# Reviewing a minibinder for bacterial prephenate dehydratase

The starting design is a 70-residue helical minibinder with no reliably predicted position on its target, a bacterial prephenate dehydratase. All structures and binding outcomes here are computed, not measured.

Target: MAKKKKLSIAIQGIATSFHEVAALTYFNEPIDTIECLSFHRLCESLKNGEADYAVMAIENSIAGSILPNYFLLQEYHFSIIGELYLPIHMHLLTLPGVKLSEITTIESHPMAIRQCAEYLHALKNVEIRESDDTALSAKRVKEMKLKTTAAIANEHAAKKYGLQILEKRIETHKKNFTRFLVLTKRSHDKKESNKASLSFEVANEVGSLADALMTFKNNSINLTKIQSIPIIGKPSEYSIHIDVEWKRRKQYDDAMHQVLLQVKNLNVLGEYKKGKIEYK

Starting design: DEELYEFFELISEVLQLAAEIGDEEEAFEIQEKLMDILKELQNGERTLEEAIEAVRELLEEAEEIAEDHQ

Co-folded model of the target and the binder:
Amino acid sequence: MAKKKKLSIAIQGIATSFHEVAALTYFNEPIDTIECLSFHRLCESLKNGEADYAVMAIENSIAGSILPNYFLLQEYHFSIIGELYLPIHMHLLTLPGVKLSEITTIESHPMAIRQCAEYLHALKNVEIRESDDTALSAKRVKEMKLKTTAAIANEHAAKKYGLQILEKRIETHKKNFTRFLVLTKRSHDKKESNKASLSFEVANEVGSLADALMTFKNNSINLTKIQSIPIIGKPSEYSIHIDVEWKRRKQYDDAMHQVLLQVKNLNVLGEYKKGKIEYK
Amino acid sequence: DEELYEFFELISEVLQLAAEIGDEEEAFEIQEKLMDILKELQNGERTLEEAIEAVRELLEEAEEIAEDHQ
């Protein structure tokens, strides 16, 4: 008896991580996840065929670009087939029945701690501890039955580990989103796209960058991201990652024809449908 | 070098804020000012250091506009 093969999705992190939530949200079908210890391992699992797709965080609205992952995009040459924005909600999680006055330690990932700084600074007599993962902190509170430790993690971790949400939404900035890219080795249908991720090279000058950006603007192309990535072994040369959106395909095609003449080594990393930021 | 990294990071922040501005006309103006700075840098009318400072000022303008629409 053969089971229908599920899609295998490489992610960074463990169950209830934001990467797992992103994968489950994007792929509206049954999936199996491949939990990777690092983004490099995530890319290797896609390259060697262990995974059908990868979901990789690339930027956060508060913390900015995840620069190492732009290097990985340049190194591995995967196709970007989609994106999604995941709202990042952080809660103070404890064992059931614990009161805030009983908490002496709060534990989470350094990124989560930084994003909750105003809440944490208002607390007195509480030690802040860093961990490798928000979901791991929640798991530790549950499994070690830590009555005086709280974790900062998402609602999925609270549900999975049976923790109470002592304080909801303790992140300082409420408009907090992480953008994830969906990667594959496979080609896909580009005909319904309205967004692209591109790269090209600039030398020790910004002239060709300015020309390219003006060309996109003059063709009514919306620019949503630019990121420089140094080229190893070529000092003062940079690979430029740029994200662009269009209303009509012709606008994009016309812009690309012109930019091809203006920049060196123009590559299309992917053409896809742009994601939306949705609050729940 | 470090100045180029800073410059590109500032540009990215301006573009991100412009995308978050709800008024299309105001967002367009921010993007046009950015393009002017880049063109002046390309033409040698500004040094990289001057362009960085100009983009910082534009970022502050964009932040103020984004706050007014919240």
């Amino acid at each position: 008896m053969a089971k229908k093969k599920k899609l295998s999705i490489a992610i960074q992190g463990i169950a209830t991580s934001f990467h797992e939530v992103a994968a489950l949200t994007y792929f509206n079908e049954p999936i199996d996840t491949i939990e990777c210890l690092s983004f490099h391992r995530l890319c290797e699992s896609l390259k060697n065929g262990e995974a059908d797709y990868a979901v990789m965080a690339i930027e956060n609205s508060i913390a900015g670009s995840i620069l190492p992952n732009y290097f990985l995009l340049q190194e591995y040459h995967f196709s970007i087939i989609g994106e999604l924005y995941l709202p990042i909600h952080m809660h103070l999680l404890t064992l059931p029945g614990v009161k805030l006055s009983e908490i002496t330690t709060i534990e989470s990932h350094p990124m989560a701690i930084r994003q909750c700084a105003e809440y944490l600074h208002a607390l007195k007599n509480v030690e802040i501890r860093e961990s490798d993962d928000t979901a791991l902190s929640a798991k530790r509170v549950k499994e070690m039955k830590l009555k005086t430790t709280a974790a900062i993690a998402n609602e999925h971790a609270a549900k999975k580990y049976g923790l109470q949400i002592l304080e909801k939404r303790i992140e300082t900035h409420k408009k907090n989103f992480t953008r994830f890219l969906v990667l594959t080795k496979r080609s896909h249908d580009k005909k319904e796209s309205n967004k692209a991720s591109l790269s090209f090279e600039v030398a020790n000058e910004v002239g060709s960058l300015a020309d390219a950006l003006m060309t996109f603007k003059n063709n009514s192309i919306n620019l949503t991201k630019i990121q420089s990535i140094p080229i190893i072994g070529k000092p003062s040369e940079y690979s430029i990652h740029i994200d662009v959106e269009w209303k009509r395909r012709k606008q994009y095609d016309d812009a690309m024809h012109q930019v091809l003449l203006q920049v060196k080594n123009l590559n299309v990393l992917g053409e896809y449908k742009k994601g939306k930021i949705e609050y729940k | 070098d470090e100045e180029l990294y800073e410059f590109f990071e500032l540009i990215s922040e301006v573009l991100q804020l412009a995308a978050e501005i709800g008024d299309e006309e105001e967002a367009f103006e921010i993007q046009e000012k950015l393009m002017d700075i880049l063109k002046e840098l390309q033409n040698g009318e500004r040094t990289l250091e001057e362009a960085i400072e100009a983009v910082r000022e534009l970022l502050e303008e964009a932040e103020e506009i984004a706050e007014d629409h919240q």

Each variant is compared with the template, the best design so far. Swaps are always in the binder.

## 1. Positions 4, 8 and 11

Helix 1 takes arginine in place of Leu4 and Phe8, and leucine in place of Ile11, none of which has defined contacts. The swaps seem to hurt predicted binding. The variant also lacks a reliable pose, so contacts cannot explain why.

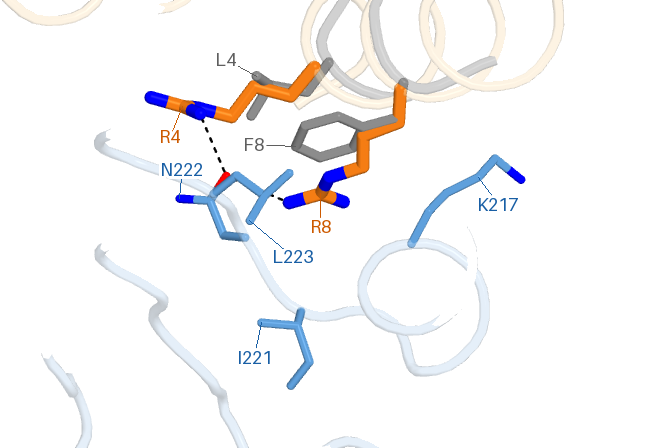
Arginines at 4 and 8 near target Lys217, Asn222 and Leu223, with the old binder overlaid on the new pose (old side chains gray, new orange, target blue). The close-ups each come from a single predicted structure, whose polar contacts are dashed; the description keeps to bonds found in a majority of the models.

## 2. Positions 4 and 35

Phenylalanine goes in place of Leu4, and glutamate in place of Met35 in helix 2, again with no known contacts. Binding would probably be compromised. Placement remains uncertain, leaving the cause open.

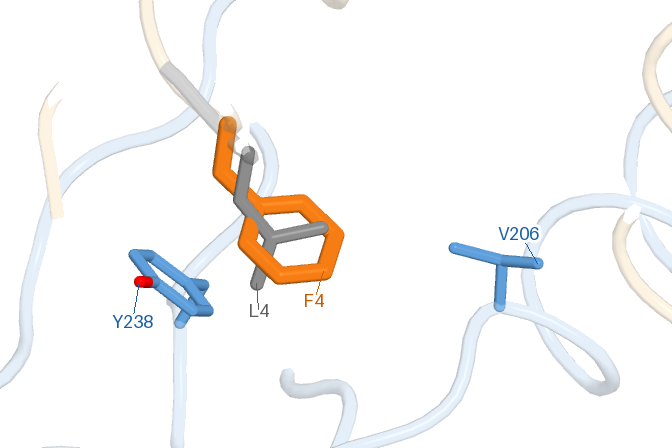
Phenylalanine in place of Leu4, with target Val206 and Tyr238.

## 3. Positions 8 and 22

Still on the unplaced starting design, isoleucine goes in place of Phe8 and aspartate in place of the loop residue Gly22. Predicted binding is far superior, and this becomes the template.

A defined pose appears: Ile8 rests against target Leu209, Ile226 and Ser228, while Asp22 forms a salt bridge with target Lys175. Isoleucine may fit this largely hydrophobic patch better than a bulky ring, but neither swap can be credited alone.

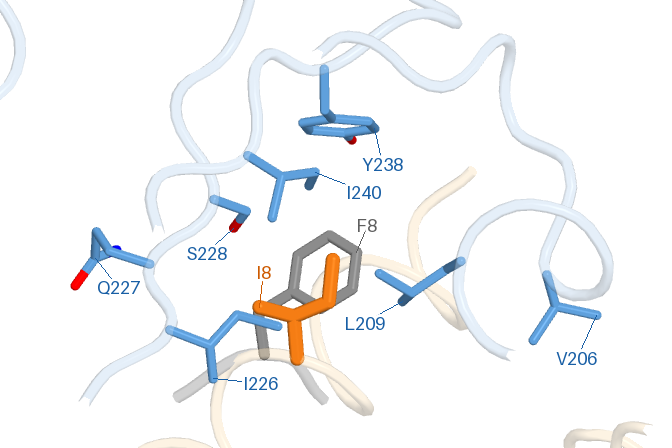
Isoleucine in place of Phe8, with target Leu209, Ile226 and Ser228.

## 4. Positions 1, 9 and 19

This variant has asparagine in place of Asp1, valine in place of Glu9 and aspartate in place of Ala19. Asp1 touches target Asn204, Glu9 hydrogen-bonds to target Gln227, and Ala19 has no lasting partner.

The swaps seem to hurt predicted binding badly, and the pose is no longer dependable. Valine and aspartate both favor helices less than the residues they replace, which may unsettle helix 1.

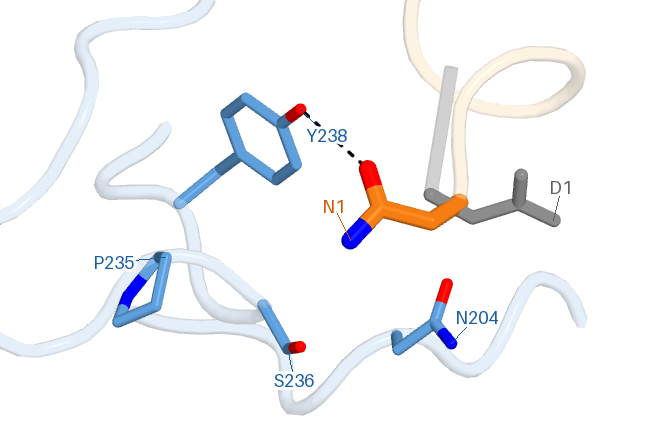
Asparagine in place of Asp1, with target Asn204, Ser236 and Tyr238.

## 5. Positions 15 and 41

Valine goes in place of Leu15, which lies against target Leu223, Thr224 and Lys225, and serine in place of Leu41, which covers target Val206. Binding would probably be weakened.

Val15 still meets that strand, but Ser41 loses steady contact. Other contacts shift, with Ile8 leaving target Ile226. The smaller side chains plausibly leave hydrophobic surface poorly covered.

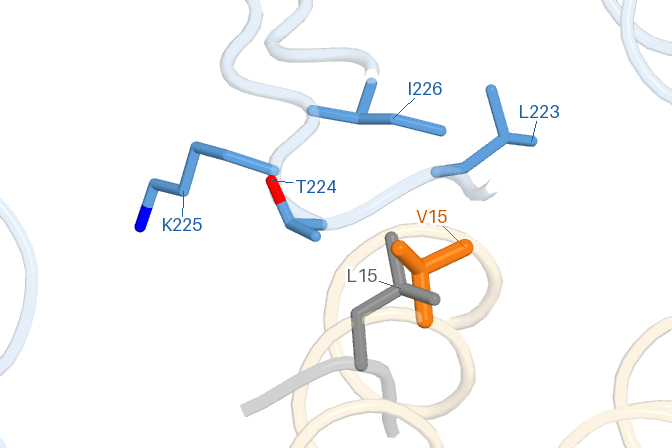
Valine in place of Leu15, with target Leu223 through Ile226.

## 6. Position 31

The single swap is lysine in place of Gln31, a helix 2 residue that only grazes target Asn222. Predicted binding is far superior, making this the template.

Lys31 hydrogen-bonds to target Asn222 and the backbone of target Leu223. Its longer reach and charged amine likely suit the exposed oxygens of this strand. Binder Glu9 also gains a bond to target Ser228, and binder Met35 reaches target Leu223.

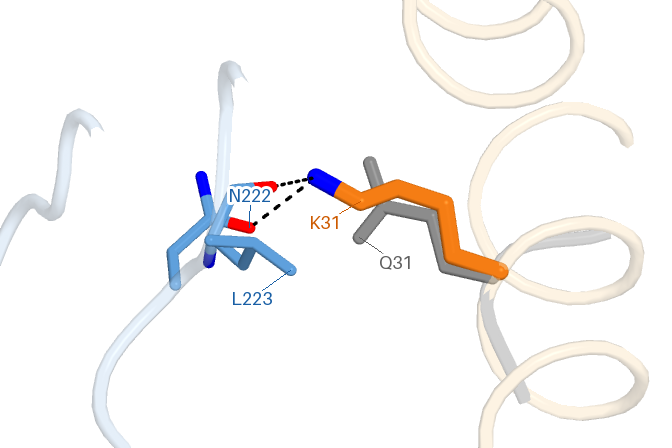
Lysine in place of Gln31, with target Asn222 and Leu223.

## 7. Positions 9 and 12

Threonine goes in place of Glu9, which bonds to target Gln227 and Ser228, and tyrosine in place of Ser12, which nestles against target Ile226 and hydrogen-bonds to its backbone.

The pair seems to hurt predicted binding severely, leaving no trustworthy pose. Tyrosine may be too large where serine approaches the strand so closely, though threonine could contribute.

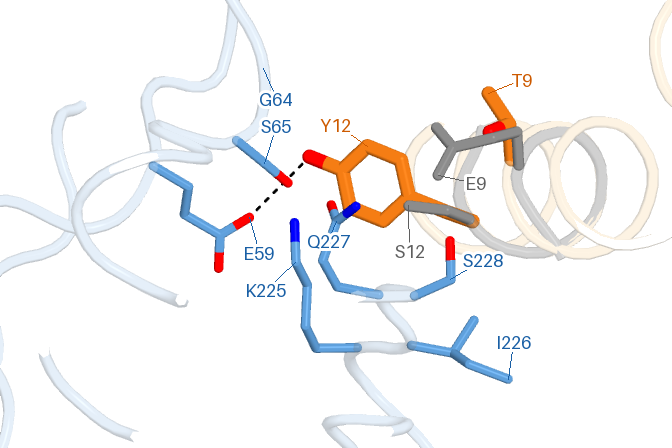
Threonine at 9 and tyrosine at 12, with target Lys225 through Ser228.

## 8. Positions 15, 22 and 48

Here arginine stands in place of Leu15, and phenylalanine in place of Asp22 and of Leu48 in helix 3. Leu15 contacts target Leu223 and Lys225, Asp22 pairs with target Lys175, and Leu48 touches target Val206.

Binding would probably be heavily compromised, and the pose becomes uncertain. Putting charge into a hydrophobic contact, removing a salt bridge and adding bulk are all possible causes.

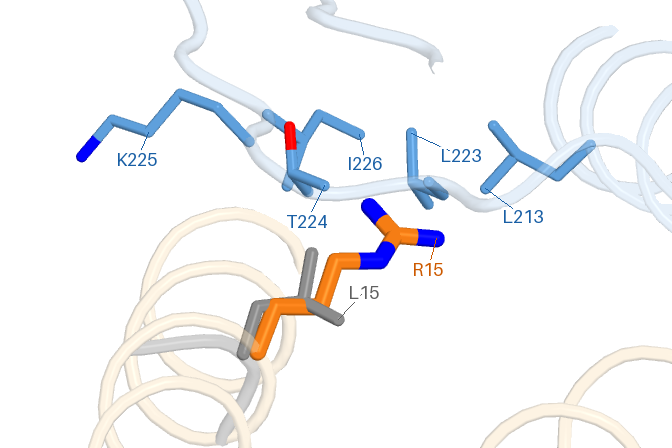
Arginine in place of Leu15, overlaid on the earlier design's pose, with target Leu213, Leu223 and Lys225.

## 9. Positions 17, 20 and 38

Isoleucine goes in place of Leu17 and Leu38, and glutamine in place of Glu20. Leu17 has no steady contact, Glu20 brushes target Ser61 and Lys175, and Leu38 meets target Leu213. Predicted binding is superior, and all three swaps enter the template.

Ile38 spans target Ala210, Leu213 and Met214, while Ile17 stays off the interface. Gln20 hydrogen-bonds to the backbone of target Ser61, and binder Gln16 gains contacts with that loop. Broader packing and an amide that can donate hydrogen bonds may both help.

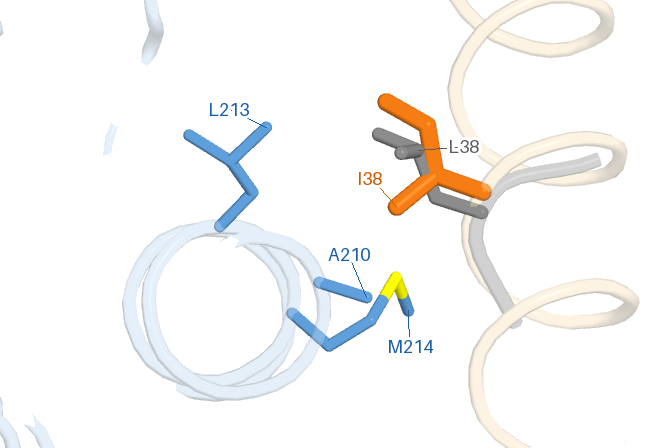
Isoleucine in place of Leu38, with target Ala210, Leu213 and Met214.

## 10. Positions 1, 19 and 42

Serine goes in place of Asp1 and Gln42, and isoleucine in place of Ala19. Asp1 skims target Asn204, Ser236 and Tyr238, and Ala19 has no steady partner. Gln42 contacts target Ala210 and Met214 and bonds to target Asp211.

The swaps seem not to matter for predicted binding, so the template stays. Ser1 bonds to target Asn204, and Ile19 reaches target Phe177 and Tyr279. Ser42 loses target Met214 but keeps the bond to Asp211, so gains and losses may cancel.

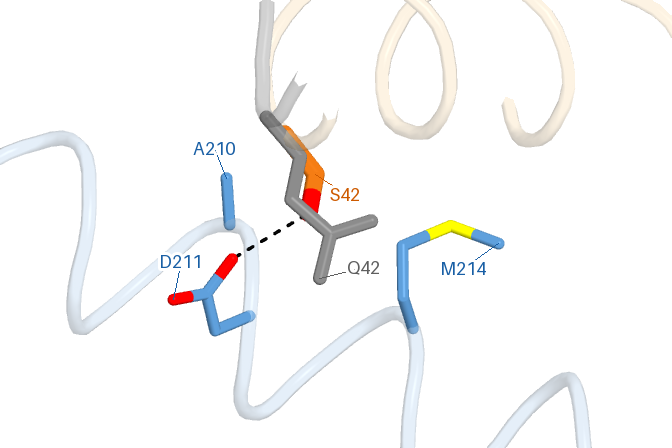
Serine in place of Gln42, with target Ala210, Asp211 and Met214.

## 11. Position 16

Leucine goes in place of Gln16, which touches target Ser61 and bonds to the backbone of target Ser61 and Ile62. Binding would probably be little changed. Leu16 keeps only the packing, suggesting that those hydrogen bonds add little over a nonpolar contact.

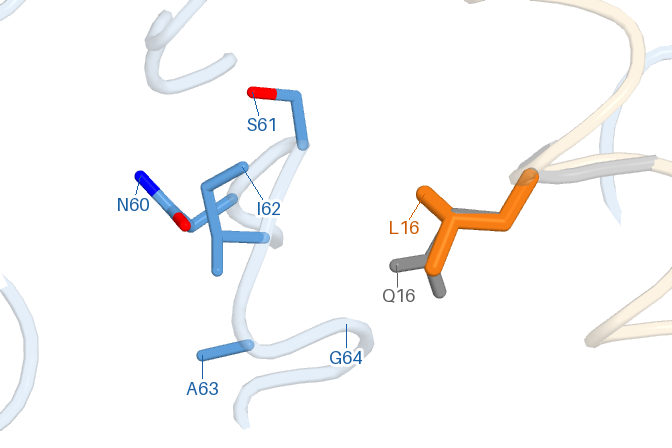
Leucine in place of Gln16, with target Asn60 through Gly64.

## 12. Positions 1 and 19

Serine in place of the lightly touching Asp1 and isoleucine in place of the unpartnered Ala19 return without the swap at 42. Predicted binding is essentially indistinguishable from the template's. Ser1 bonds through its backbone to target Asn204 and Ile19 meets target Phe177, contacts that may be too peripheral to count.

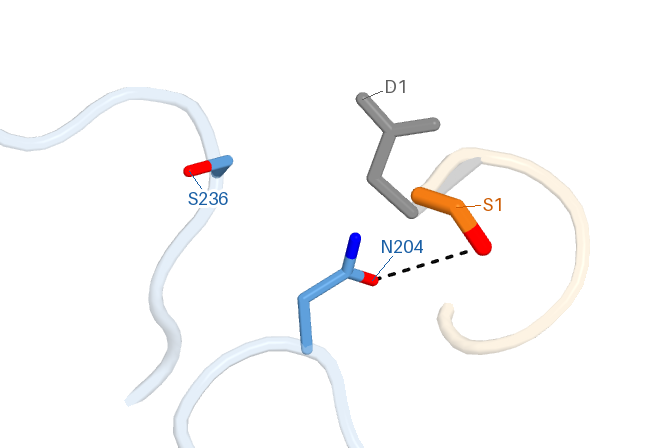
Serine in place of Asp1, with target Asn204 and Ser236.

## 13. Positions 9, 22 and 39

This variant carries lysine in place of Glu9, glutamate in place of Asp22 and histidine in place of Lys39. The old residues respectively bond to target Gln227 and Ser228, pair with target Lys175, and touch target Met214.

The swaps seem to make little difference to predicted binding. Glu22 keeps the salt bridge and adds target Tyr279, and His39 retains target Met214. Lys9 has no steady contact, so Glu9's bonds look dispensable. The earlier losses involving position 9 may instead reflect β-branched side chains in a helix, or the accompanying swaps.

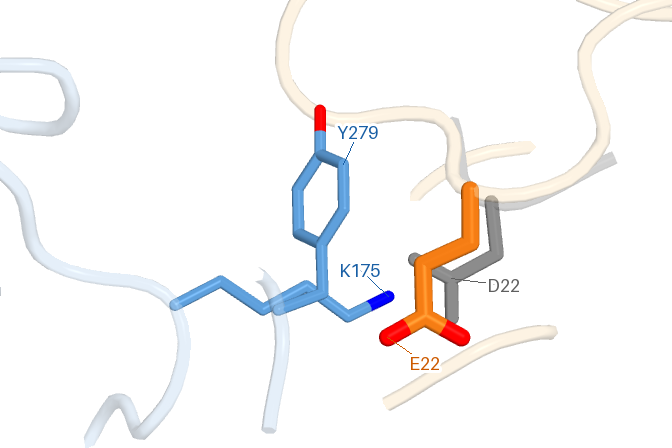
Glutamate in place of Asp22, with target Lys175 and Tyr279.

## 14. Positions 1, 5 and 32

Serine in place of the loosely engaged Asp1 comes with leucine in place of Tyr5 and aspartate in place of Glu32. Tyr5 lies against target Ser228 and Tyr238, and Glu32 pairs with target Lys217.

Binding would probably stay about the same. Ser1 bonds to target Asn204 and Tyr238, while Glu9 loses its bonds. Leu5 keeps target Tyr238 and Asp32 keeps the salt bridge, which likely preserves what matters.

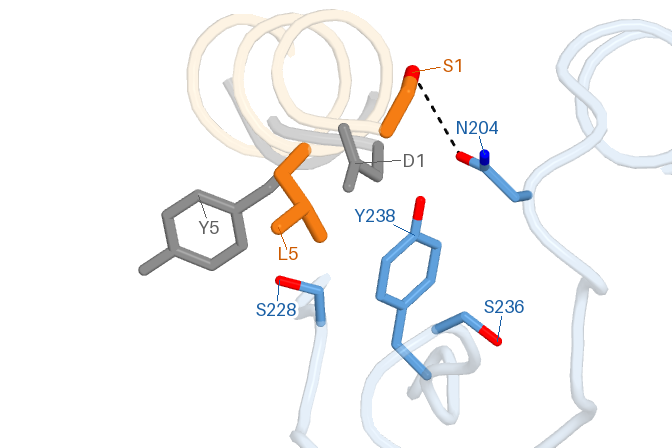
Serine at 1 and leucine at 5, with target Asn204, Ser228 and Tyr238.

## 15. Position 19

Isoleucine in place of Ala19, which has no steady contact, now stands alone. Predicted binding is about level with the template's. Ile19 reaches target Phe177, but binder Gln16 loses contacts with target Ser61 and Ile62, possibly offsetting any gain.

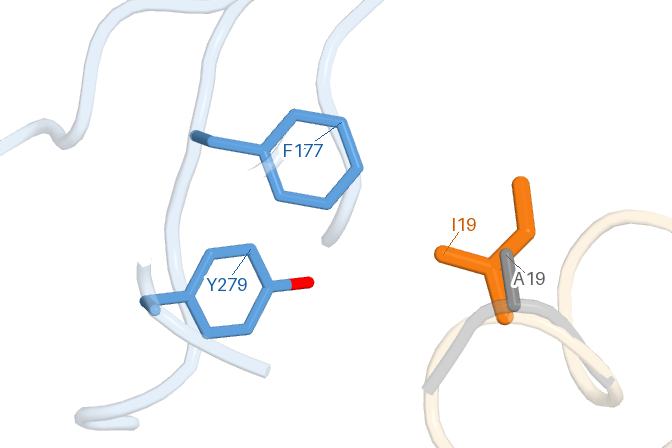
Isoleucine in place of Ala19, with target Phe177 and Tyr279.

## 16. Positions 1 and 11

Serine in place of the barely engaged Asp1 accompanies threonine in place of Ile11, which touches target Ile226. The pair seems not to matter for predicted binding. Ser1 again bonds to target Asn204 and Tyr238. Thr11 still meets target Ile226, perhaps because it shares isoleucine's branched shape.

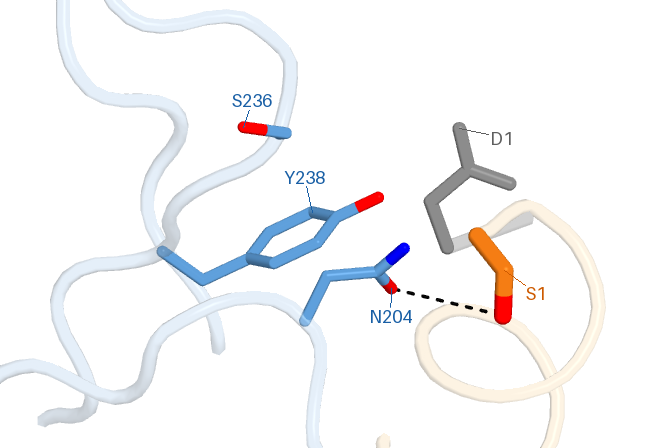
Serine in place of Asp1, with target Asn204, Ser236 and Tyr238.

## What the target favors

The best design is variant 9, carrying Ile8, Ile17, Gln20, Asp22, Lys31 and Ile38. It has a confidently modelled interface and far better predicted binding than the start.

Final design: DEELYEFIELISEVLQIAAQIDDEEEAFEIKEKLMDIIKELQNGERTLEEAIEAVRELLEEAEEIAEDHQ

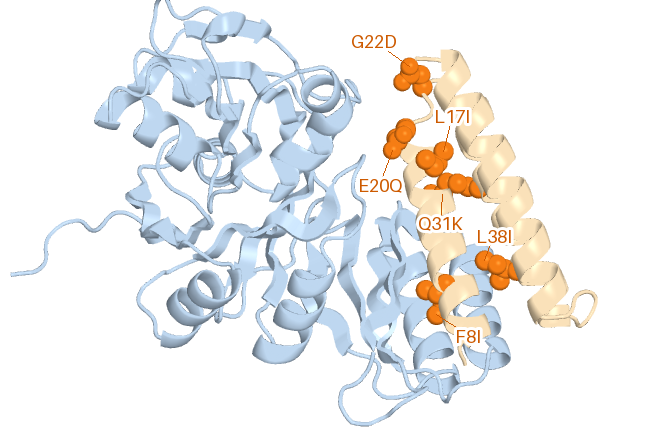
The whole complex, with the target pale blue, the binder pale orange and side chains changed from the start as orange spheres.

The predictions favor aliphatic side chains over the target's helix and neighboring strand. Binder Ile8 and Leu15 cover target Leu209, Ile226 and Leu223. Binder Met35 and Ile38 share target Leu213, while Leu4, Leu41 and Leu48 gather around target Val206.

Among polar contacts, lysine at 31, bonding to target Asn222 and Leu223, is the one gain isolated by a single swap. The models also support a small serine at 12, glutamine at 20, and either acid at 22 and 32, facing target Lys175 and Lys217.

Binder positions 1, 5, 11, 16, 19, 39 and 42 tolerate some change, with no predicted benefit. On the evidence of combined swaps only, the predictions argue against bulk at 12, shrinking 15 and 41, arginine at 15, losing the acid at 22, and valine, threonine or aspartate at the helix 1 sites where they accompany a lost pose: the first two at 9, the last at 19.